The target is a bacterial phosphoglycerol geranylgeranyltransferase, an enzyme that makes ether lipids. Its site is a stretch of helices and loops where hydrophobic side chains lie among polar and charged ones.

Target sequence: MSVLQSLKNIIESRGASYVILIDPDKNNQKSILSQVETANCSNVDAIFVGGSLMMDMNYNDRVEQIKKLSNIPVVLFPGGVNQINKYFDAVLFMSLLSGRNPHYLIGEQVISAPIIKDLKLETIPTGYILLDGGTVTSVEFMSGTRPIPMDKEDIVASHALAGQYLGMQFIYLEAGSGAEHAVTKEIIEVVDDTIDIPIIVGGGIRTPSLADLAVKAGASVIVTGTAVEKNSNCMEEFANAVHWKG

The starting minibinder, with 73 residues and two helices: GLTPEQIEEWLAEGENYLAGYIDYYGLYKEKLARLVGKGEDPPAQAALRASIRMLEKAQVYMREVIAEYKAMQ

Folding the sequences together gives this model.
């Protein structure tokens, strides 16, 4: 069974999927593996790996260790072509839909496609929409992309609909790493009313009540990162909030 | 306003992207040369040529990004 189909089955049976994002960090090896151990017994449905700087040659070994320890899918949340390796179960094959830079719309994808094919990795076509969560991100500067303001629901929804027509399997609504504000329920509701494919929401979801708000608005996948790293005991509480069908 | 620490992090990220583009440019050129020399797999040759052209553009773009970050220091 593909990772995409596994996640869709969980969305159908449990209402939504709960995912943690692990940023590789050579100084936090014990913390990374402890998070995986906690995720294994906290009803976490997948692990996304990525989202920060990859500074050393131990990256591949860290992904291998995460994969060996994990009892759930390990999915690349891509930053650069050199992050792709054989230890992932799948890759979010992301396109920055809210940007106007062809390099991040299709350029990275053309570069990565031959290595993905050689490694026989599952790709999950994903439309990535950057929203203004109150912090400046490296993606904004590197890609020349302004985040869409949180009060422009119709603009977000039209980008998501275009993504669906282009064949995306998910729309990823991103408030930004370390965002002051999570994606609003109003945006999630309008996007959910507009598209038929599942919605991933990430950035600034610091509490289970924020996760609950997002899934009630129509989110199908909730991604949490740093807050869970600092207090892994809350993974089960997040999972309970996300799994609204039980 | 970016802090000096944020600029340093973003510069390191850009250098890592650039290193990846340089590495894959070499790998794909070597793979293409092998397929061409054996007269094998025309579709894979075409895909590699497209990826190599994109890697050339990616290196130019990322060097420009890195230069912008350095100017912020």
């Amino acid at each position: 069974m593909s990772v995409l189909q596994s996640l869709k089955n969980i969305i159908e049976s449990r209402g939504a999927s709960y995912v943690i994002l692990i940023d590789p960090d050579k100084n936090n090896q014990k913390s990374i593996l402890s998070q995986v151990e906690t995720a294994n017994c906290s009803n976490v449905d997948a692990i996304f790996v990525g989202g920060s700087l990859m500074m050393d040659m131990n990256y591949n070994d860290r992904v291998e260790q995460i994969k060996k320890l994990s009892n759930i899918p390990v999915v690349l949340f891509p930053g650069g072509v050199n992050q792709i390796n054989k230890y992932f179960d799948a890759v979010l094959f992301m396109s920055l839909l809210s940007g106007r830079n062809p390099h991040y719309l299709i350029g990275e994808q053309v570069i990565s496609a031959p290595i993905i094919k050689d490694l026989k990795l599952e790709t999950i076509p994903t439309g990535y929409i950057l929203l203004d969560g109150g912090t400046v991100t490296s993606v904004e500067f590197m890609s020349g992309t302004r985040p869409i303001p949180m009060d422009k629901e119709d603009i977000v929804a039209s980008h998501a609909l275009a993504g669906q027509y282009l064949g995306m399997q998910f729309i990823y609504l991103e408030a930004g790493s370390g965002a002051e504000h999570a994606v609003t329920k109003e945006i999630i509701e309008v996007v959910d009313d507009t598209i038929d494919i599942p919605i991933i929401v990430g950035g600034g979801i610091r509490t289970p009540s924020l996760a609950d708000l997002a899934v009630k608005a129509g989110a199908s996948v909730i991604v949490t990162g740093t807050a869970v790293e600092k207090n892994s005991n809350c993974m089960e509480e997040f999972a309970n909030a996300v799994h609204w069908k039980g | 306003g970016l802090t000096p620490e944020q600029i340093e992090e973003w510069l390191a990220e850009g250098e890592n992207y650039l290193a990846g583009y340089i590495d894959y440019y070499g790998l794909y050129k070597e793979k293409l040369a092998r397929l061409v020399g054996k007269g094998e797999d025309p579709p894979a040759q075409a895909a590699l040529r497209a990826s190599i052209r994109m890697l050339e553009k990616a290196q130019v773009y990322m060097r420009e990004v890195i230069a912008e970050y350095k100017a912020m220091q």

Every structure and outcome here is a computed prediction, with no affinity measurement behind it. Each mutant is made from the best design so far, called the baseline, and compared with it.

## A44M

After A44M, does predicted binding go down? No, it goes up. Ala44, on binder helix 2, has no steady target contact, whereas methionine reaches the target's Pro114 and Lys117. Binder Leu48 also settles against that proline. The longer nonpolar chain probably covers surface that alanine cannot reach, and the edit is kept.

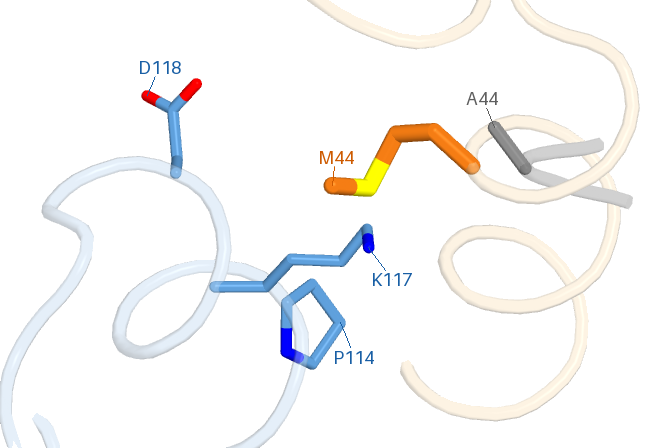
A44M beside target Pro114, Lys117 and Asp118, with the old side chain gray, the new one orange and target residues blue. The close-ups each come from a single predicted structure, whose polar contacts are dashed; some don't hold up in repeat predictions, and the text doesn't count them.

## W10I+S51A

Is the target expected to be bound less tightly after W10I+S51A? No, more tightly. On binder helix 1, Trp10 lies against target Val136, Thr137, Ser138 and Phe141, while isoleucine meets Phe141 and Met142. On helix 2, Ala51 gives up serine's hydrogen bond to the backbone of target Val110 but still touches Pro114. These contacts do not readily explain the gain, and neither edit can be credited alone. Both enter the baseline.

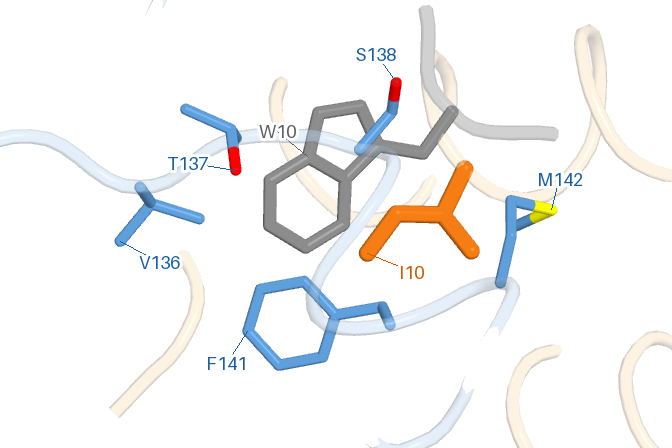
W10I beside target Val136, Thr137, Ser138, Phe141 and Met142.

## M44E+Y61V

Is modelled binding lost with M44E+Y61V? Yes, it declines. Binder Glu44 trades methionine's packing for a negative charge near target Asp118. Further along helix 2, Tyr61 hydrogen-bonds to target Asn101 and the Met142 backbone and rests on Tyr104; valine keeps none of this. Repulsion and lost contacts may both contribute, and the baseline stands.

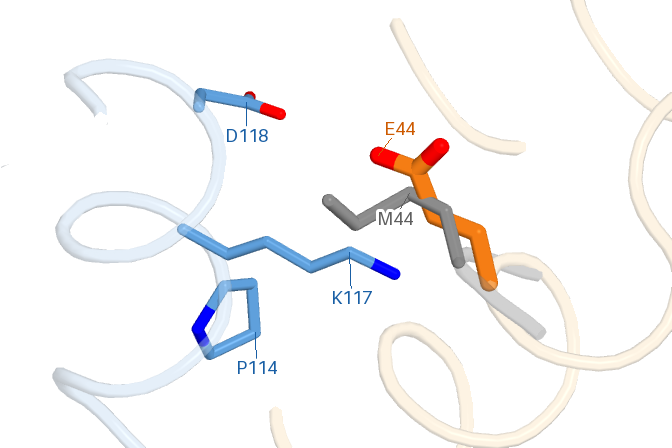
M44E near target Pro114, Lys117 and Asp118.

## M62E

Does M62E bring predicted binding down? Yes, it does. Met62, on binder helix 2, packs against target Met142, but glutamate only grazes that residue and Tyr104. Binder Ile10 also loses touch with the target methionine. A carboxylate seems poorly suited to this nonpolar neighbourhood, so the binder keeps Met62.

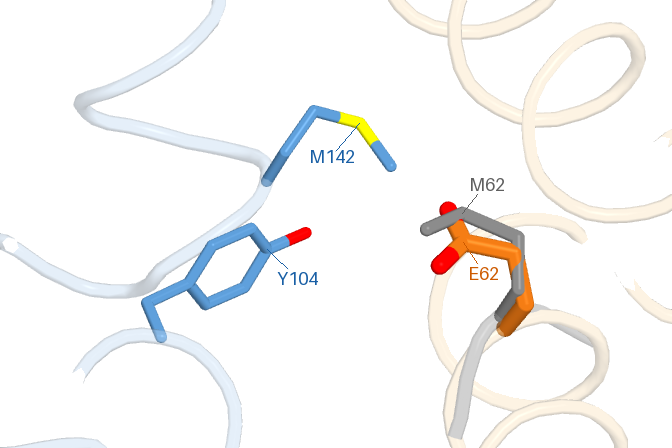
M62E with target Tyr104 and Met142.

## I10W+Y69L

Will the modelled hold on the target be looser after I10W+Y69L? No, tighter. The binder's restored Trp10 again spans target Val136, Thr137, Ser138 and Phe141. On helix 2, Leu69 contacts target Phe141 as tyrosine does, now joined by binder Val65, Glu68 and Met72, although binder Tyr17 and Met62 leave target Met142. Fuller enclosure of the phenyl ring may explain the gain. The edits carry forward together, their separate shares unknown.

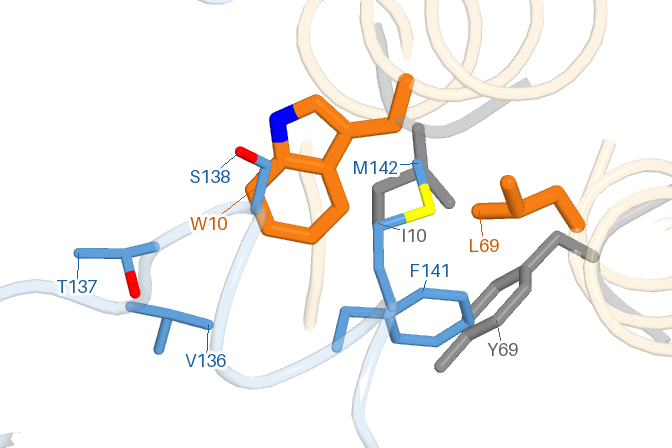
I10W+Y69L with target Val136, Thr137, Ser138, Phe141 and Met142.

## Y21F+Y24V

Is computed affinity lost with Y21F+Y24V? Yes, it falls. Both positions lie on binder helix 1. Lacking a hydroxyl, Phe21 forfeits hydrogen bonds to target His103 and Glu108, though it touches Val81 and Glu108. Binder Val24 retains target Val81 and Asn82 but misses Ile115. Either loss could matter, and neither edit is kept.

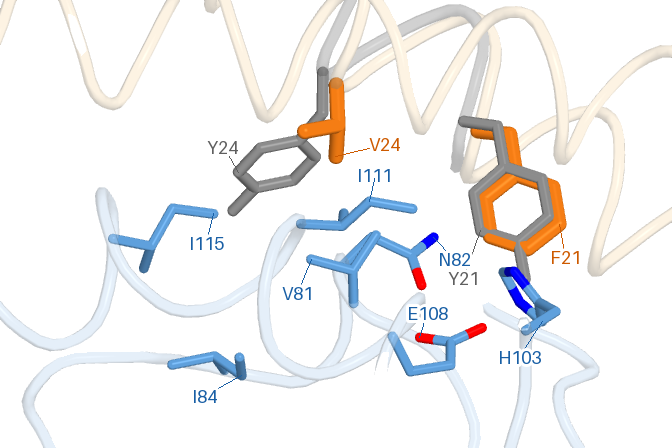
Y21F+Y24V among target Val81, Asn82, His103, Glu108 and Ile115.

## A12L

After A12L, does predicted binding drop? No, it stays level. Ala12, on binder helix 1, has no steady partner, while leucine reaches Met54 in a target loop. An added hydrophobic contact need not improve a design, and the baseline retains alanine.

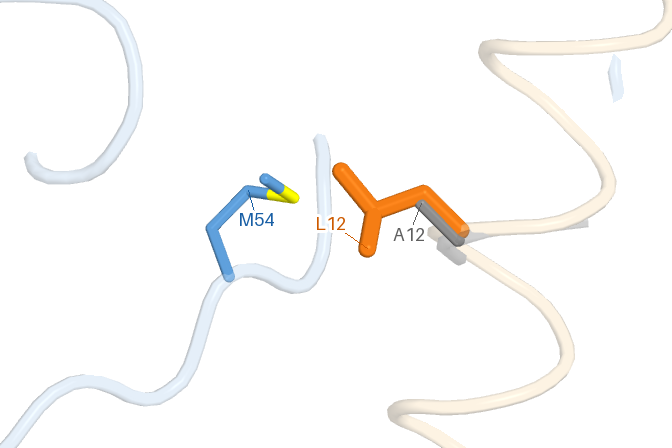
A12L next to target Met54.

## A12L+G14W

Should we expect the target to be bound less tightly after A12L+G14W? Yes, less tightly, by prediction. Binder Leu12 only brushes target Met54. Nearby on helix 1, Gly14 hardly meets target Met142, whereas tryptophan presses on Leu53 and Met142 and hydrogen-bonds to Ser138. Neighbouring contacts shift: binder Tyr17 leaves target Gly79 and Gly80, and binder Glu13 leaves target Met142, each gaining a hydrogen bond elsewhere.

Since A12L alone is neutral, G14W is the likely cause, perhaps because its bulk disturbs the existing fit. Both edits are dropped.

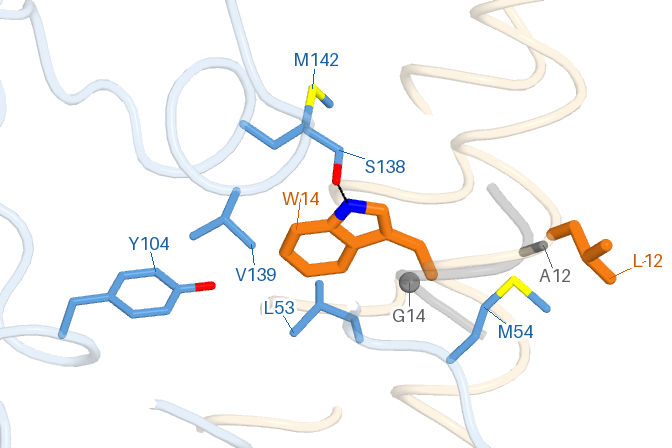
A12L+G14W with target Leu53, Met54, Ser138 and Met142.

## Y24F

Is modelled binding lost with Y24F? No, it is preserved. Either ring at binder position 24 contacts target Val81, Asn82 and Ile115, suggesting that the hydroxyl matters little. With no gain, the baseline keeps tyrosine.

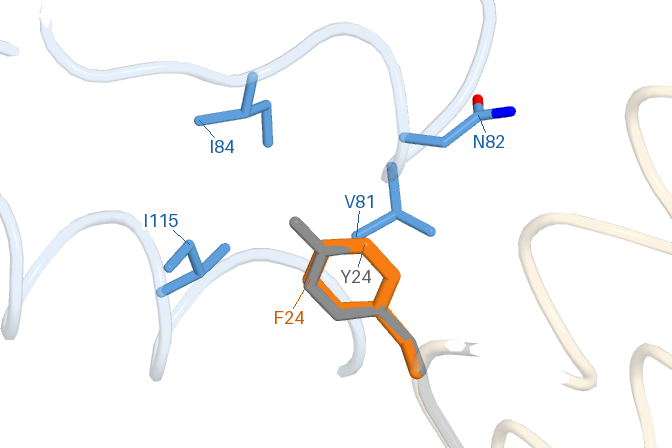
Y24F beside target Val81, Asn82, Ile84 and Ile115.

## E9Q

Does predicted binding go down after E9Q? No, it holds about level. In the baseline, Glu9 on helix 1 makes no lasting target contact, and glutamine merely skims target Ser52. Binder Glu13 loses its contact with target Met142 at no evident cost. The charge at position 9 appears unimportant, and the baseline is unchanged.

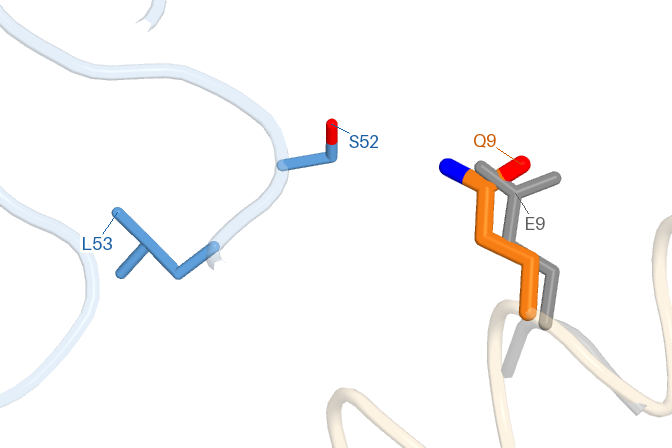
E9Q near target Ser52 and Leu53.

## A12S+Y24I

Will the computed grip be weaker after A12S+Y24I? Yes, weaker. Binder Ser12 scarcely reaches target Met54. Binder Ile24 keeps target Val81 and Asn82 but loses Ile115, while binder Tyr21 and Tyr28 pick up target Val81 and Ile115, respectively. Position 24 seems to need a ring's reach, since phenylalanine is tolerated and both branched replacements occur in poorer mutants, though neither is tested alone. The pair is set aside.

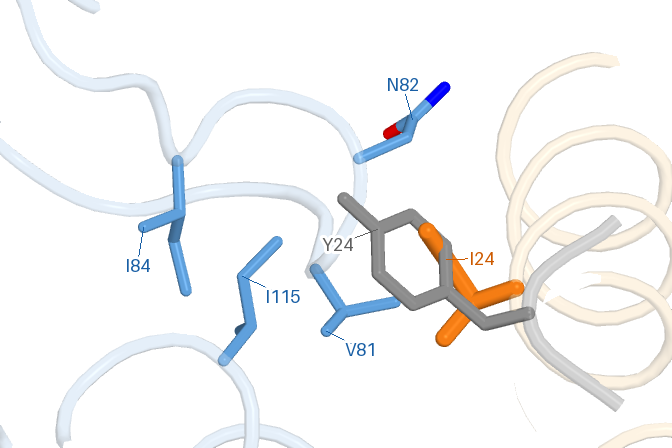
Y24I with target Val81, Asn82, Ile84 and Ile115.

## L55F+E68R

Is predicted affinity lost with L55F+E68R? Yes, it declines. On binder helix 2, Phe55 retains leucine's contact with target Ile111 and adds Val81. Binder Arg68 lies against target Phe141, as glutamate does. The contacts leave the decline unexplained, and added bulk cannot be separated from reversed charge. Neither edit carries forward.

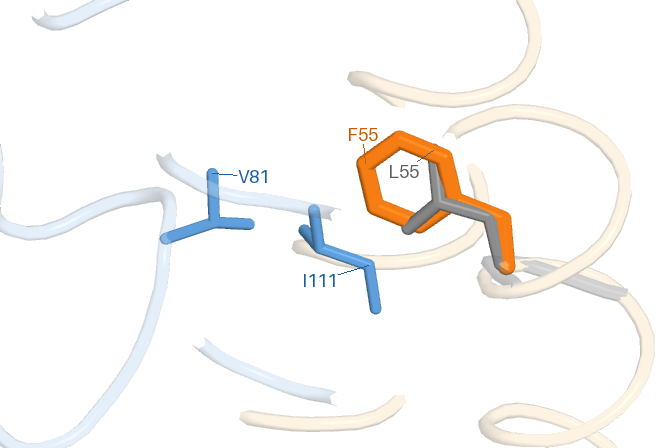
L55F beside target Val81 and Ile111.

## L2F

After L2F, does modelled binding fall? No, it stays much the same. Leu2, in the binder's opening loop, touches target Phe141, and phenylalanine adds Val136. Extra coverage from this end of the chain seems to offer little, so leucine stays.

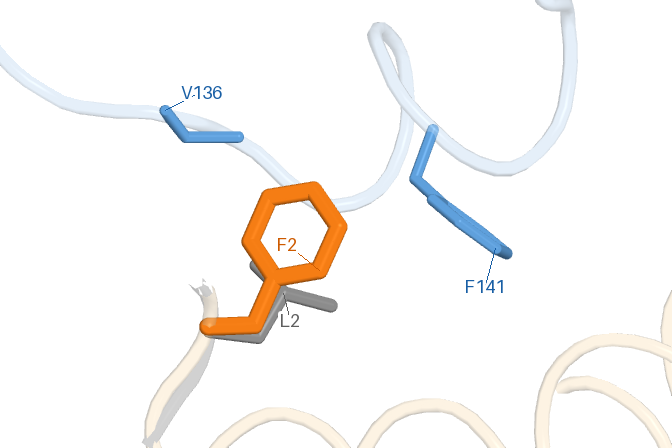
L2F near target Val136 and Phe141.

## Y28F+L55Q

Is the target predicted to be held less tightly after Y28F+L55Q? Yes, less tightly. Tyr28, on binder helix 1, hydrogen-bonds to the target backbone at Ile111 and Ile115; phenylalanine simply rests against Pro114 and Ile115. Binder Gln55 still meets target Ile111, but brings a polar amide to a hydrophobic partner. Either change might outweigh the packing gained by binder Trp10 and Tyr21. The baseline stands.

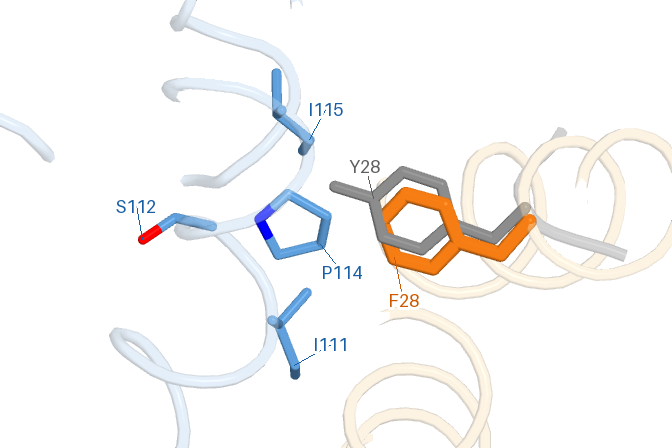
Y28F with target Ile111, Ser112, Pro114 and Ile115.

## M54E

Is computed binding lost with M54E? No, it is gained. On binder helix 2, Met54 contacts target Gly107 and Ile111, while glutamate lies along Val110 and Ile111. Binder Trp10 also gains target Met142. The glutamate shows no salt bridge or hydrogen bond to the target, so a subtle change of fit is only a possible explanation. The edit is kept.

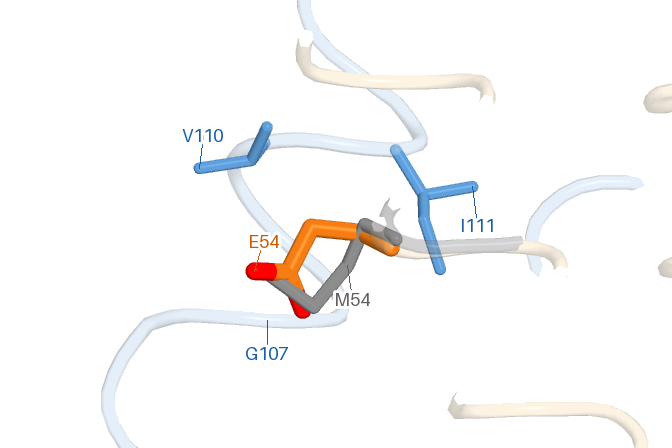
M54E beside target Gly107, Val110 and Ile111.

## What does this target want?

The best design carries A44M+S51A+M54E+Y69L and is predicted to bind far better than the start.

Its sequence: GLTPEQIEEWLAEGENYLAGYIDYYGLYKEKLARLVGKGEDPPMQAALRAAIRELEKAQVYMREVIAELKAMQ

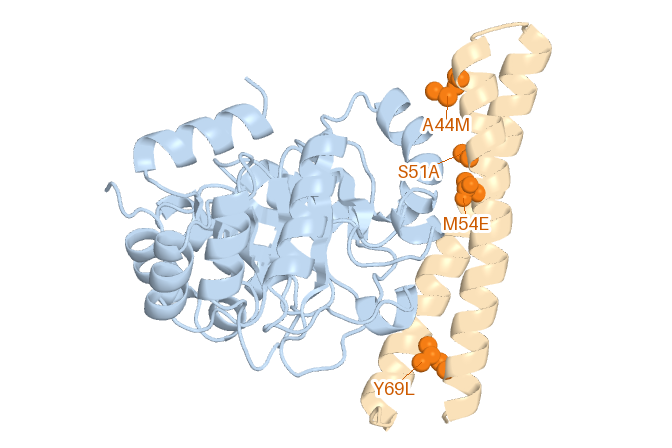
The whole final complex, with the target pale blue, the binder pale orange and side chains that differ from the start as orange spheres.

The predictions favor nonpolar cover over two target patches. Around target Phe141, the best binder places Trp10, Val65, Leu69 and Met72. Along the target helix bearing Ile111 and Pro114, it places a long Met44, a small Ala51, and Leu48 and Leu55, with glutamate preferred to methionine at position 54.

They also favor hydrogen-bonding tyrosines at binder positions 21, 28 and 61, although each is replaced only alongside another edit. At position 24, an aromatic ring appears sufficient. Binder Asn16 hydrogen-bonds to target Asn82, and binder Lys31 forms a salt bridge with target Asp118, but neither is varied.

On the binder, the predictions argue against glutamate at 62 and tryptophan at 14 and, less certainly, against glutamate at 44, branched replacements at 24, glutamine at 55 and the pair L55F+E68R. The edits tried alone at positions 2, 9 and 12 bring no predicted benefit, even where they add a contact.